Designing a minibinder against a bacterial ATPase domain

The binder covers a largely hydrophobic face of its target, a bacterial AAA-type ATPase core domain-containing protein, where exposed strands offer backbone for pairing. The 93-residue starting design lays its first helix across this face and pairs strands 3 and 4 with the target's strands. All structures and binding outcomes here come from computation, and none from experiment.

Target sequence: MDTSVIIETSHLTKAYDGHVVVKDLSFQIREGETFGFLGPNGAGAFSRGMKQRLGIAEVLIKEPKIIFFDEPTLGLDPDGAIKLIELIQSLNRERHITVLLSSHHLHHVQKISHRVGIMISGSLVAQGTIHDLAREKFGIGEKEYSLEEVYMKYFQEA

Starting binder: RRLSPLSAIKFAMVQALVGAANGGARGVRVRKESDDVLVIDEDLDDPDDETRFTLVIRGRRSIFANVRTSPDEPVPTLIEVDPAEGTVTARRL

Modelled complex:
């Protein structure tokens, strides 16, 4: 086992209301990384609340080693979203906090994630760095691909 | 109310940790593999709920934080995992 791994999930199947929502998902999170799950916004995503900034301060007082963020910028205006993403990035870079992030906003995931997991139809179809995923789909070259370009390629081939 | 696949991953992990914290919820088993590895197995054994997985937490005693995006979110904010003691505790802020 890679000794830098602090969380491992194996064969995660999650059902909700009689339907399998996540199918046989396996992944690892390494200490000090930000791992971003990316996928389409589901029908229930907008049922989440919009006011979480005070909750972050309370969490940080306890000096957590790992923080889970679920759609943290949902419903924020562009300025508020940028500030929150910069805060999450600083928690990882300056305090060395390990971060698990889920989001459907490709630009936010690309900005702060070291590794990403691409979710399509409840399955994890790819995971790794954006560079490695781009290499897999577009080959070796000088062009730097955006996460959007990589995601669309995986989506088209799924 | 509804759970997207993205949210389902986090909720499954948090719910397993909360289940472990209460001395084991239905279908949740906690075992110590070593002083720095804790394993949580979930299998609901329910034909109407096929939730199952294994979660491995590695490291010394640590605090996991779940940042809520809504005051209506049911999951706890803080989870303490102590592999050496084989324990999990959860509390809301």
């Amino acid at each position: 086992m890679d000794t830098s791994v602090i969380i491992e999930t194996s064969h995660l199947t999650k059902a909700y209301d009689g339907h399998v929502v996540v199918k046989d998902l396996s992944f690892q999170i390494r200490e000090g990384e930000t791992f971003g799950f990316l996928g389409p916004n589901g029908a229930g995503a907008f049922s989440r609340g919009m006011k979480q900034r005070l909750g972050i301060a309370e969490v940080l007082i306890k000096e957590p080693k790992i923080i889970f963020f679920d759609e943290p910028t949902l419903g924020l205006d562009p300025d508020g979203a940028i500030k929150l993403i910069e805060l999450i990035q600083s928690l990882n870079r300056e305090r060395h906090i390990t971060v698990l992030l889920s989001s459907h906003h490709l630009h936010h995931v690309q900005k702060i994630s070291h590794r990403v997991g691409i979710m399509i139809s409840g399955s994890l179809v790819a995971q790794g760095t954006i560079h490695d995923l781009a290499r897999e789909k577009f080959g070796i070259g000088e062009k730097e691909y955006s996460l959007e370009e990589v995601y669309m390629k995986y989506f088209q081939e799924a | 109310r509804r759970l997207s696949p993205l949210s389902a991953i986090k909720f499954a992990m948090v719910q397993a940790l909360v289940g472990a914290a209460n001395g084991g919820a239905r279908g949740v088993r906690v075992r110590k593999e070593s002083d720095d590895v804790l394993v949580i197995d979930e299998d609901l054994d329910d034909p109407d709920d096929e939730t199952r997985f294994t979660l491995v937490i590695r490291g010394r005693r640590s605090i996991f934080a779940n940042v809520r995006t809504s005051p209506d979110e049911p999951v706890p904010t803080l989870i303490e995992v102590d592999p050496a003691e084989g324990t999990v505790t959860a509390r809301r802020l």

Every mutation is made in the binder, on the current lead, which at first is the starting design.

1. Is p.Leu17Val predicted to bind the target less well than the current lead? Yes, weaker binding is predicted. Leu17, in helix 1, just reaches target Phe68, while the shorter valine makes no lasting target contact. A beta-branched side chain like valine's also suits helices less well, which may contribute. The mutant is dropped.

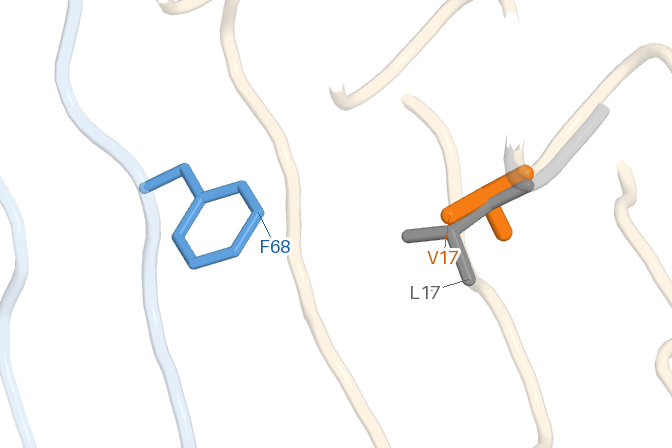
p.Leu17Val beside target Phe68, with the old side chain gray, the new one orange and target residues blue. Dashes in these pictures mark polar contacts in a single prediction; the description keeps to bonds found in a majority of the models.

2. Is p.Ser7Arg + p.Glu50Asp + p.Leu55Val bad news for binding? Yes, predicted binding suffers. In helix 1, Arg7 replaces serine's hydrogen bond to target Asp70 with a salt bridge. Positions 50 and 55, in strand 3, remain marginal contacts, and binder Ile63 loses a backbone bond to target Lys65. The new charge pair does not rescue the set, and no one mutation can be blamed.

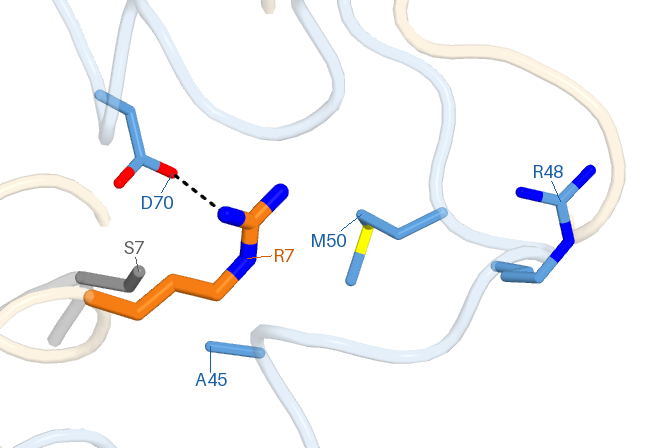
p.Ser7Arg with target Arg48, Met50 and Asp70.

3. What happens to binding when the binder carries p.Ile63Leu? It is predicted to stay level. This strand 4 residue keeps its backbone bonds to target Lys65 and Ile66 and its contact with Pro64, and adds one with Lys62. Exchanging similar hydrophobic side chains appears to matter little here, and the current lead stays.

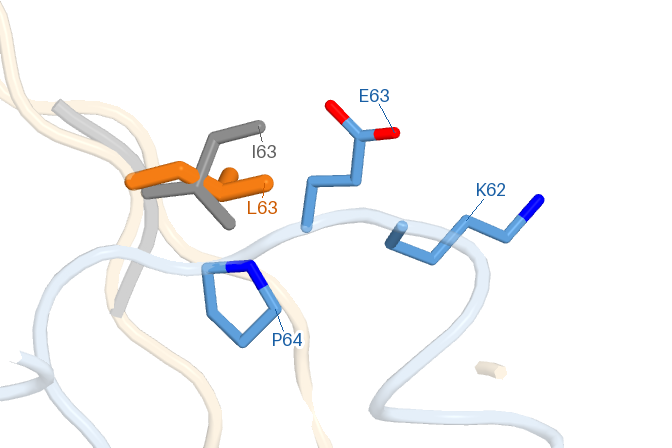
p.Ile63Leu with target Lys62, Glu63 and Pro64.

4. Is p.Leu55Lys expected to bind less well than the current lead? Yes, far weaker binding is expected. Leu55 grazes target Ile7, Glu8 and Thr9, and lysine grazes only Glu8. Helix 1 also loses contacts with target Phe27, Asp70 and Met119. A charge here may disturb the hydrophobic packing that positions the helix, so leucine is kept.

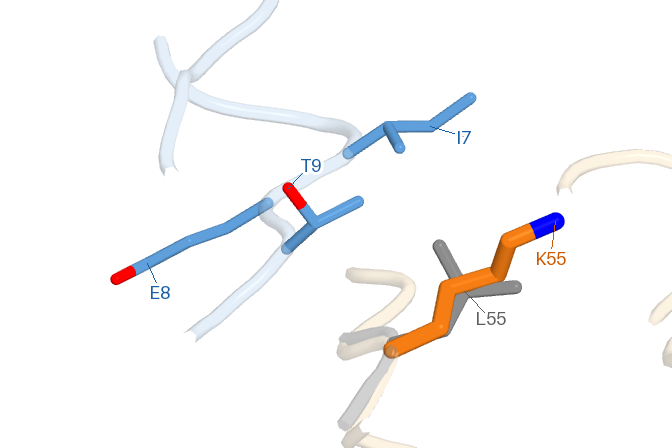
p.Leu55Lys with target Ile7, Glu8 and Thr9.

5. Does p.Arg52Lys + p.Phe53Trp + p.Val67Ile spell trouble for binding? No, the prediction is neutral. In strand 3, Lys52 preserves the backbone bond to target Thr13, and Trp53 touches target Thr9 as well as Leu12. In strand 4, the binder's Ile67 additionally reaches target Ile56, Val59 and Ile67. The extra contact brings no net gain, and the set is not adopted.

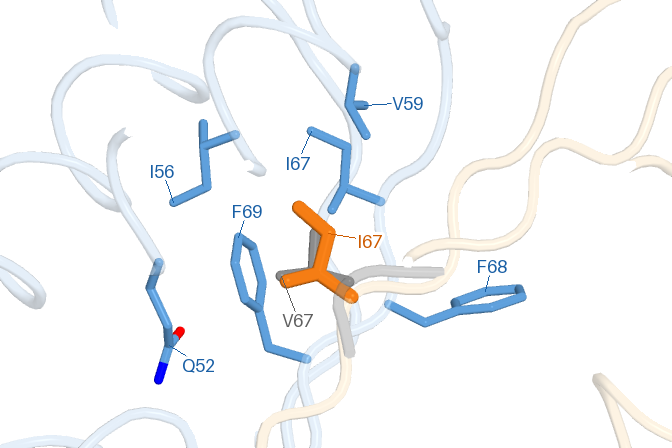
p.Val67Ile with target Ile56, Val59, Ile67 and Phe69.

6. How does predicted binding respond to p.Ile63Gln? It probably stays level. Polar glutamine gives up the contact with target Pro64 but keeps both backbone bonds. Taken with the leucine result, this suggests that position 63 contributes mainly through its backbone. The current lead is unchanged.

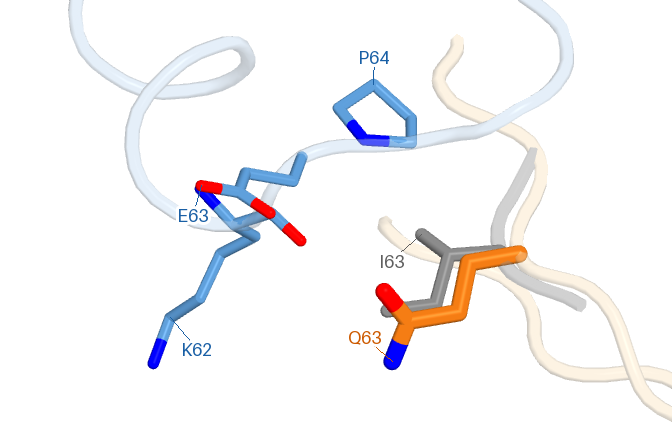
p.Ile63Gln with target Lys62, Glu63 and Pro64.

7. Is weaker binding predicted for p.Arg52Pro? No, better binding is predicted. Proline has no amide hydrogen to donate, and it loses the backbone bond to target Thr13, only brushing Ser10 and His11. However, the binder shifts on the target, and its Lys10 gains a salt bridge with target Asp70 and contacts with Phe69 and Leu100. The benefit may come from this repositioning, since the local contacts do not explain it. This mutant becomes the current lead.

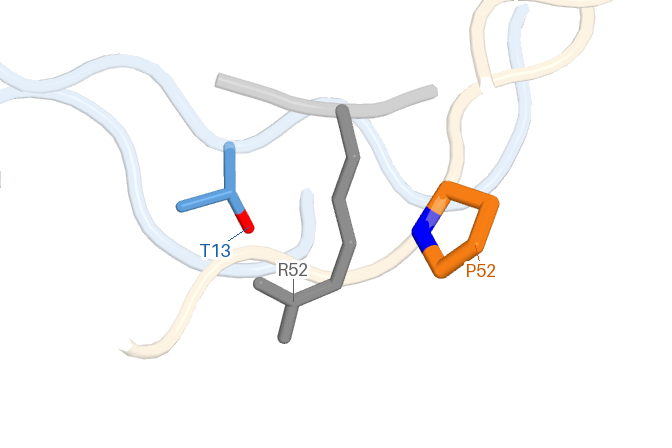
p.Arg52Pro beside target Thr13.

8. Is p.Arg61Met bad news? Yes, predicted binding suffers badly. In the current lead, Arg61 of strand 4 lies against target Ile6 and Ile66 and forms a salt bridge with Glu31. Methionine touches target Lys65 and Ile66 but cannot pair with the acid, and neighboring binder residues lose hydrogen bonds. Arginine's combination of a long hydrocarbon stem and a charged tip seems important, and it stays.

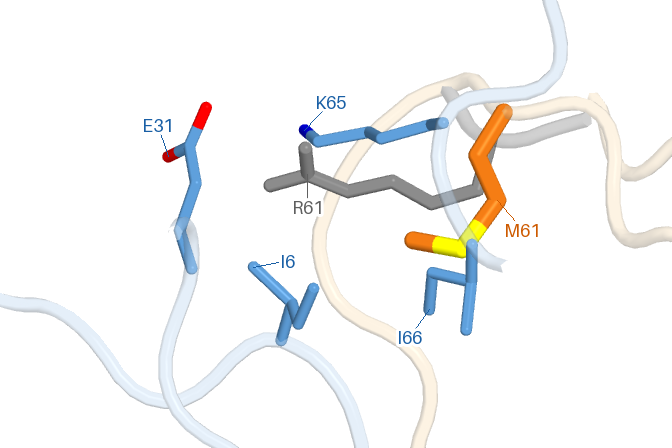
p.Arg61Met with target Ile6, Glu31, Lys65 and Ile66.

9. What happens to modelled binding with p.Pro76Met? It probably deteriorates. Pro76, in strand 5, has no persistent target contact, whereas methionine reaches target Gln52, Gly55 and Val59. Binder Phe64 meanwhile loses its contact with Gly55, so the two side chains may compete for space in this arrangement. The mutant is set aside.

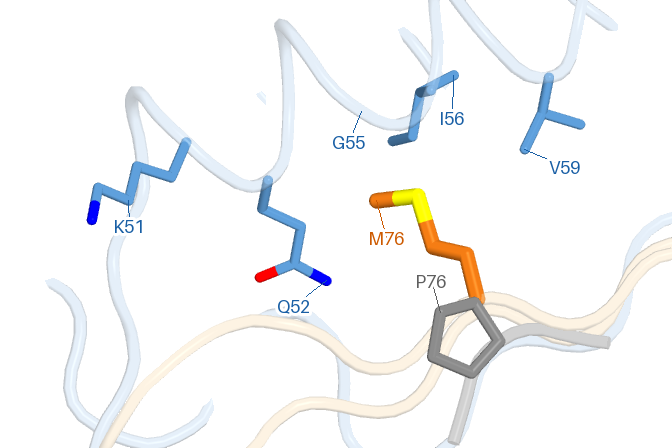
p.Pro76Met with target Gln52, Gly55 and Val59.

10. Would one expect p.Leu3Gly + p.Leu6Phe + p.Glu50Asn to trail the current lead? Yes, weaker binding is expected. Glycine removes the opening loop's Leu3 contact with target Tyr16. Phe6, in helix 1, keeps leucine's partners, including target Phe37 and Met119, and adds Gly39, while Asn50 picks up target Lys14. The lost loop contact or the extra bulk could be responsible, but the effects cannot be separated. None is kept.

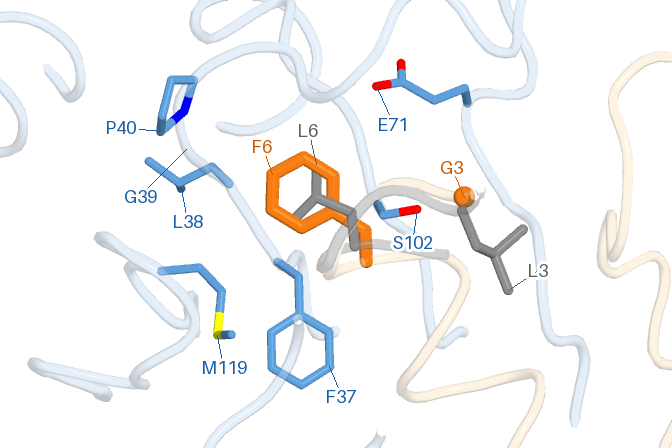
p.Leu6Phe and p.Leu3Gly, with target Phe37, Leu38, Gly39 and Met119.

11. Does p.Phe64Val hurt binding? Yes, it is predicted to. In the current lead, this strand 4 ring covers target Gly55, Glu58, Val59 and Pro64. Valine keeps the backbone bonds to target Ile66 and Phe68 but no longer reaches Gly55 or Glu58, and binder Arg68 loses hydrogen bonds to target Asp70. The site seems to need the larger side chain, which is retained.

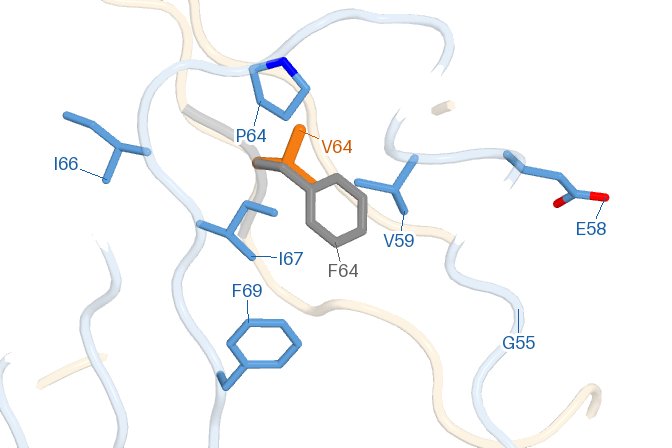
p.Phe64Val with target Gly55, Glu58, Val59 and Pro64.

12. What becomes of computed binding with p.Ile9Val + p.Glu50Arg + p.Arg58Glu? It probably deteriorates sharply. Val9, in helix 1, still meets target Val22, Leu25, Phe27 and Phe37 but loses Met119. Position 50 has no stable contact before or after. In strand 3, Glu58 keeps the backbone bond to target Ile6 but sheds arginine's other contacts with Met1, Thr3 and Ile6. Either loss could matter, and the set is discarded.

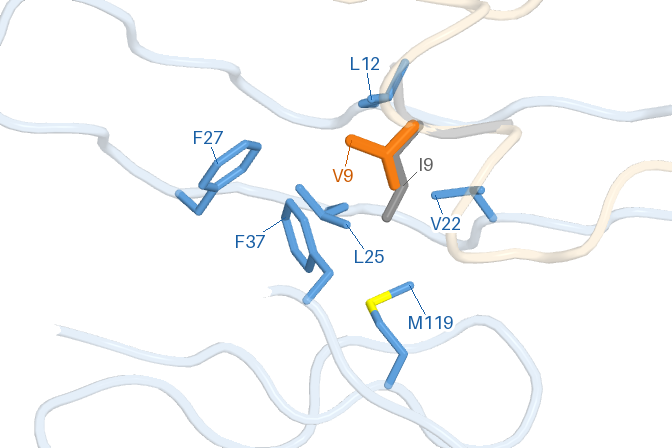
p.Ile9Val with target Val22, Leu25, Phe27, Phe37 and Met119.

13. Is p.Ser7His + p.Ala8Trp + p.Glu50Tyr predicted to bind less well? Yes, much weaker binding is predicted. His7 still hydrogen-bonds to target Asp70, Trp8 presses on target Tyr16 and Val21, which alanine only skimmed, and Tyr50 finds no steady partner. The binder moves, and its Leu3, Pro5 and Lys10 lose contacts. Added bulk may unseat helix 1, though no mutation is tested alone. The current lead stands.

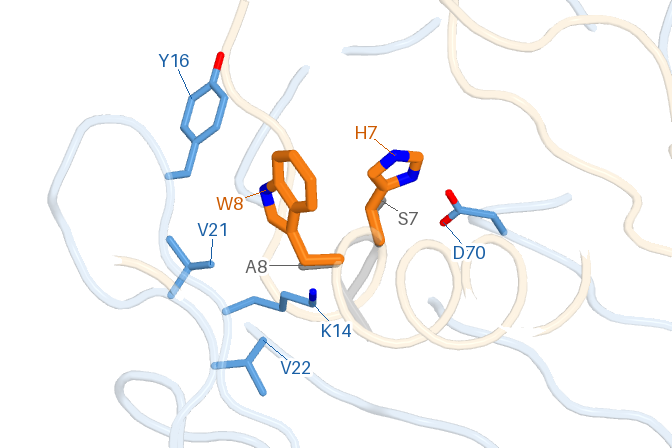
p.Ala8Trp and p.Ser7His with target Tyr16, Val21 and Asp70.

14. Is p.Phe53Asn bad news for binding? Yes, modelled binding suffers. Asparagine keeps contact with target Leu12 and hydrogen-bonds to the Thr13 backbone, but loses Thr9. The salt bridge from binder Lys10 to target Asp70 also goes. Since tryptophan was tolerated in an earlier combination, a large hydrophobic side chain appears to suit this position, and phenylalanine stays.

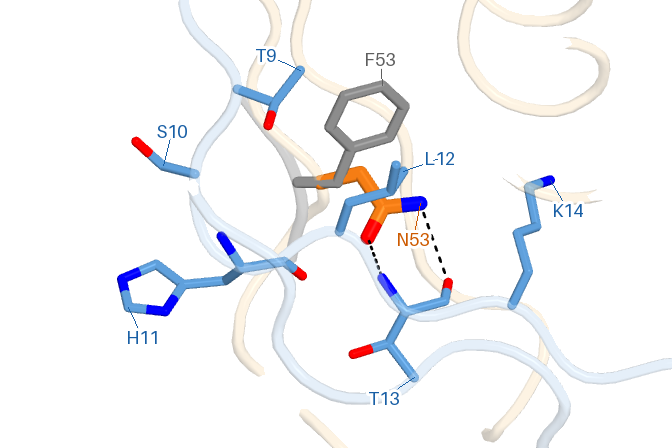
p.Phe53Asn with target Thr9, Leu12 and Thr13.

15. What happens to predicted binding when the binder carries p.Lys10Leu? It probably improves. Lys10, in helix 1, forms a salt bridge with target Asp70, hydrogen-bonds to Ser102 and touches Phe69 and Leu100. Leucine keeps only nonbonded packing with Asp70 and Leu100. Burying lysine's charge on this hydrophobic face may cost more than its polar bonds repay. The mutant becomes the current lead.

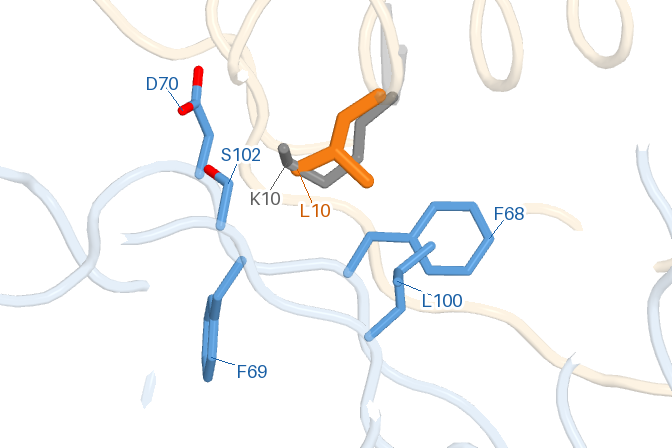
p.Lys10Leu with target Phe69, Asp70, Leu100 and Ser102.

16. Is p.Pro52Arg + p.Pro74Arg + p.Pro76Met expected to bind less well than the current lead? No, better binding is expected. Restoring Arg52 recovers the backbone bond to target Thr13. In strand 5, where both prolines made only glancing contact, Arg74 rests on target Gln52 and hydrogen-bonds to the Asp70 backbone, and Met76 rests on target Arg53. Met76 fared worse alone, and Pro52 once helped, so context seems to matter. The credit belongs to the set, which is kept.

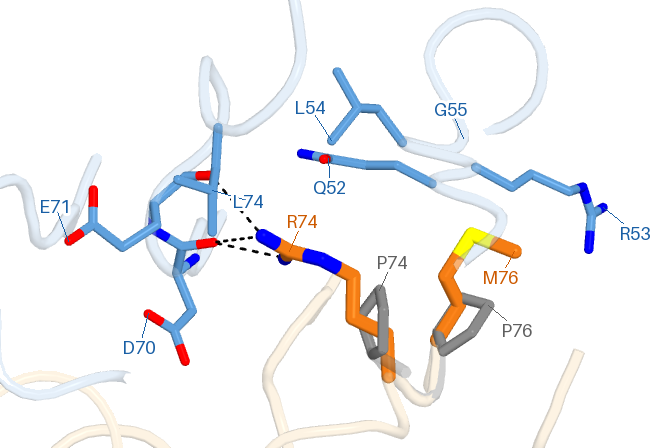
p.Pro74Arg and p.Pro76Met with target Gln52, Arg53 and Asp70.

That last mutant is the best design overall, predicted to bind far better than the start, with a confidently modelled interface. Its net changes are p.Lys10Leu + p.Pro74Arg + p.Pro76Met.

Final binder: RRLSPLSAILFAMVQALVGAANGGARGVRVRKESDDVLVIDEDLDDPDDETRFTLVIRGRRSIFANVRTSPDERVMTLIEVDPAEGTVTARRL

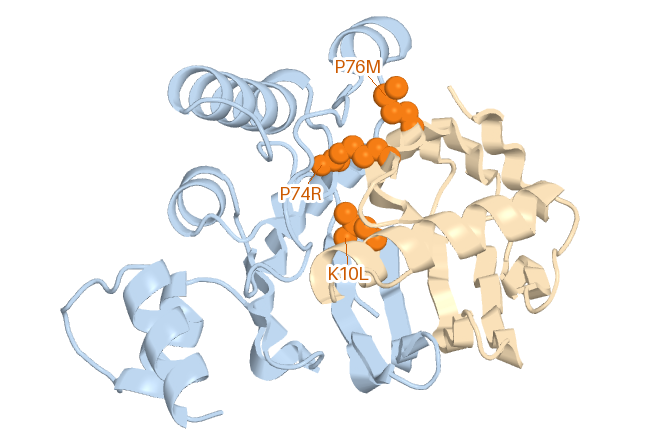
The final complex, with the target pale blue, the binder pale orange and side chains that differ from the start as orange spheres.

What does this target want from a binder? The predictions favor a hydrophobic helix face, with binder Leu6, Ile9, Leu10 and Met13 covering target Phe27, Phe37, Phe68, Leu100 and Met119, and small Ser7 bonding to target Asp70. Binder strands 3 and 4 should pair with the target's backbone, supported by large hydrophobic side chains at binder positions 53 and 64 and by Arg61 facing target Glu31. Binder position 63 is permissive, while Arg74 and Met76 are favored together with Arg52 and Leu10.

The predictions disfavor lysine at binder positions 10 and 55, removing the charge at 61, and shrinking Leu17, Phe53 or Phe64. Bulk at positions 7 and 8, and shortening Ile9 or reversing the charge of Arg58, are suspect too, though tested only in combinations. An added contact or salt bridge is no guarantee of better predicted binding.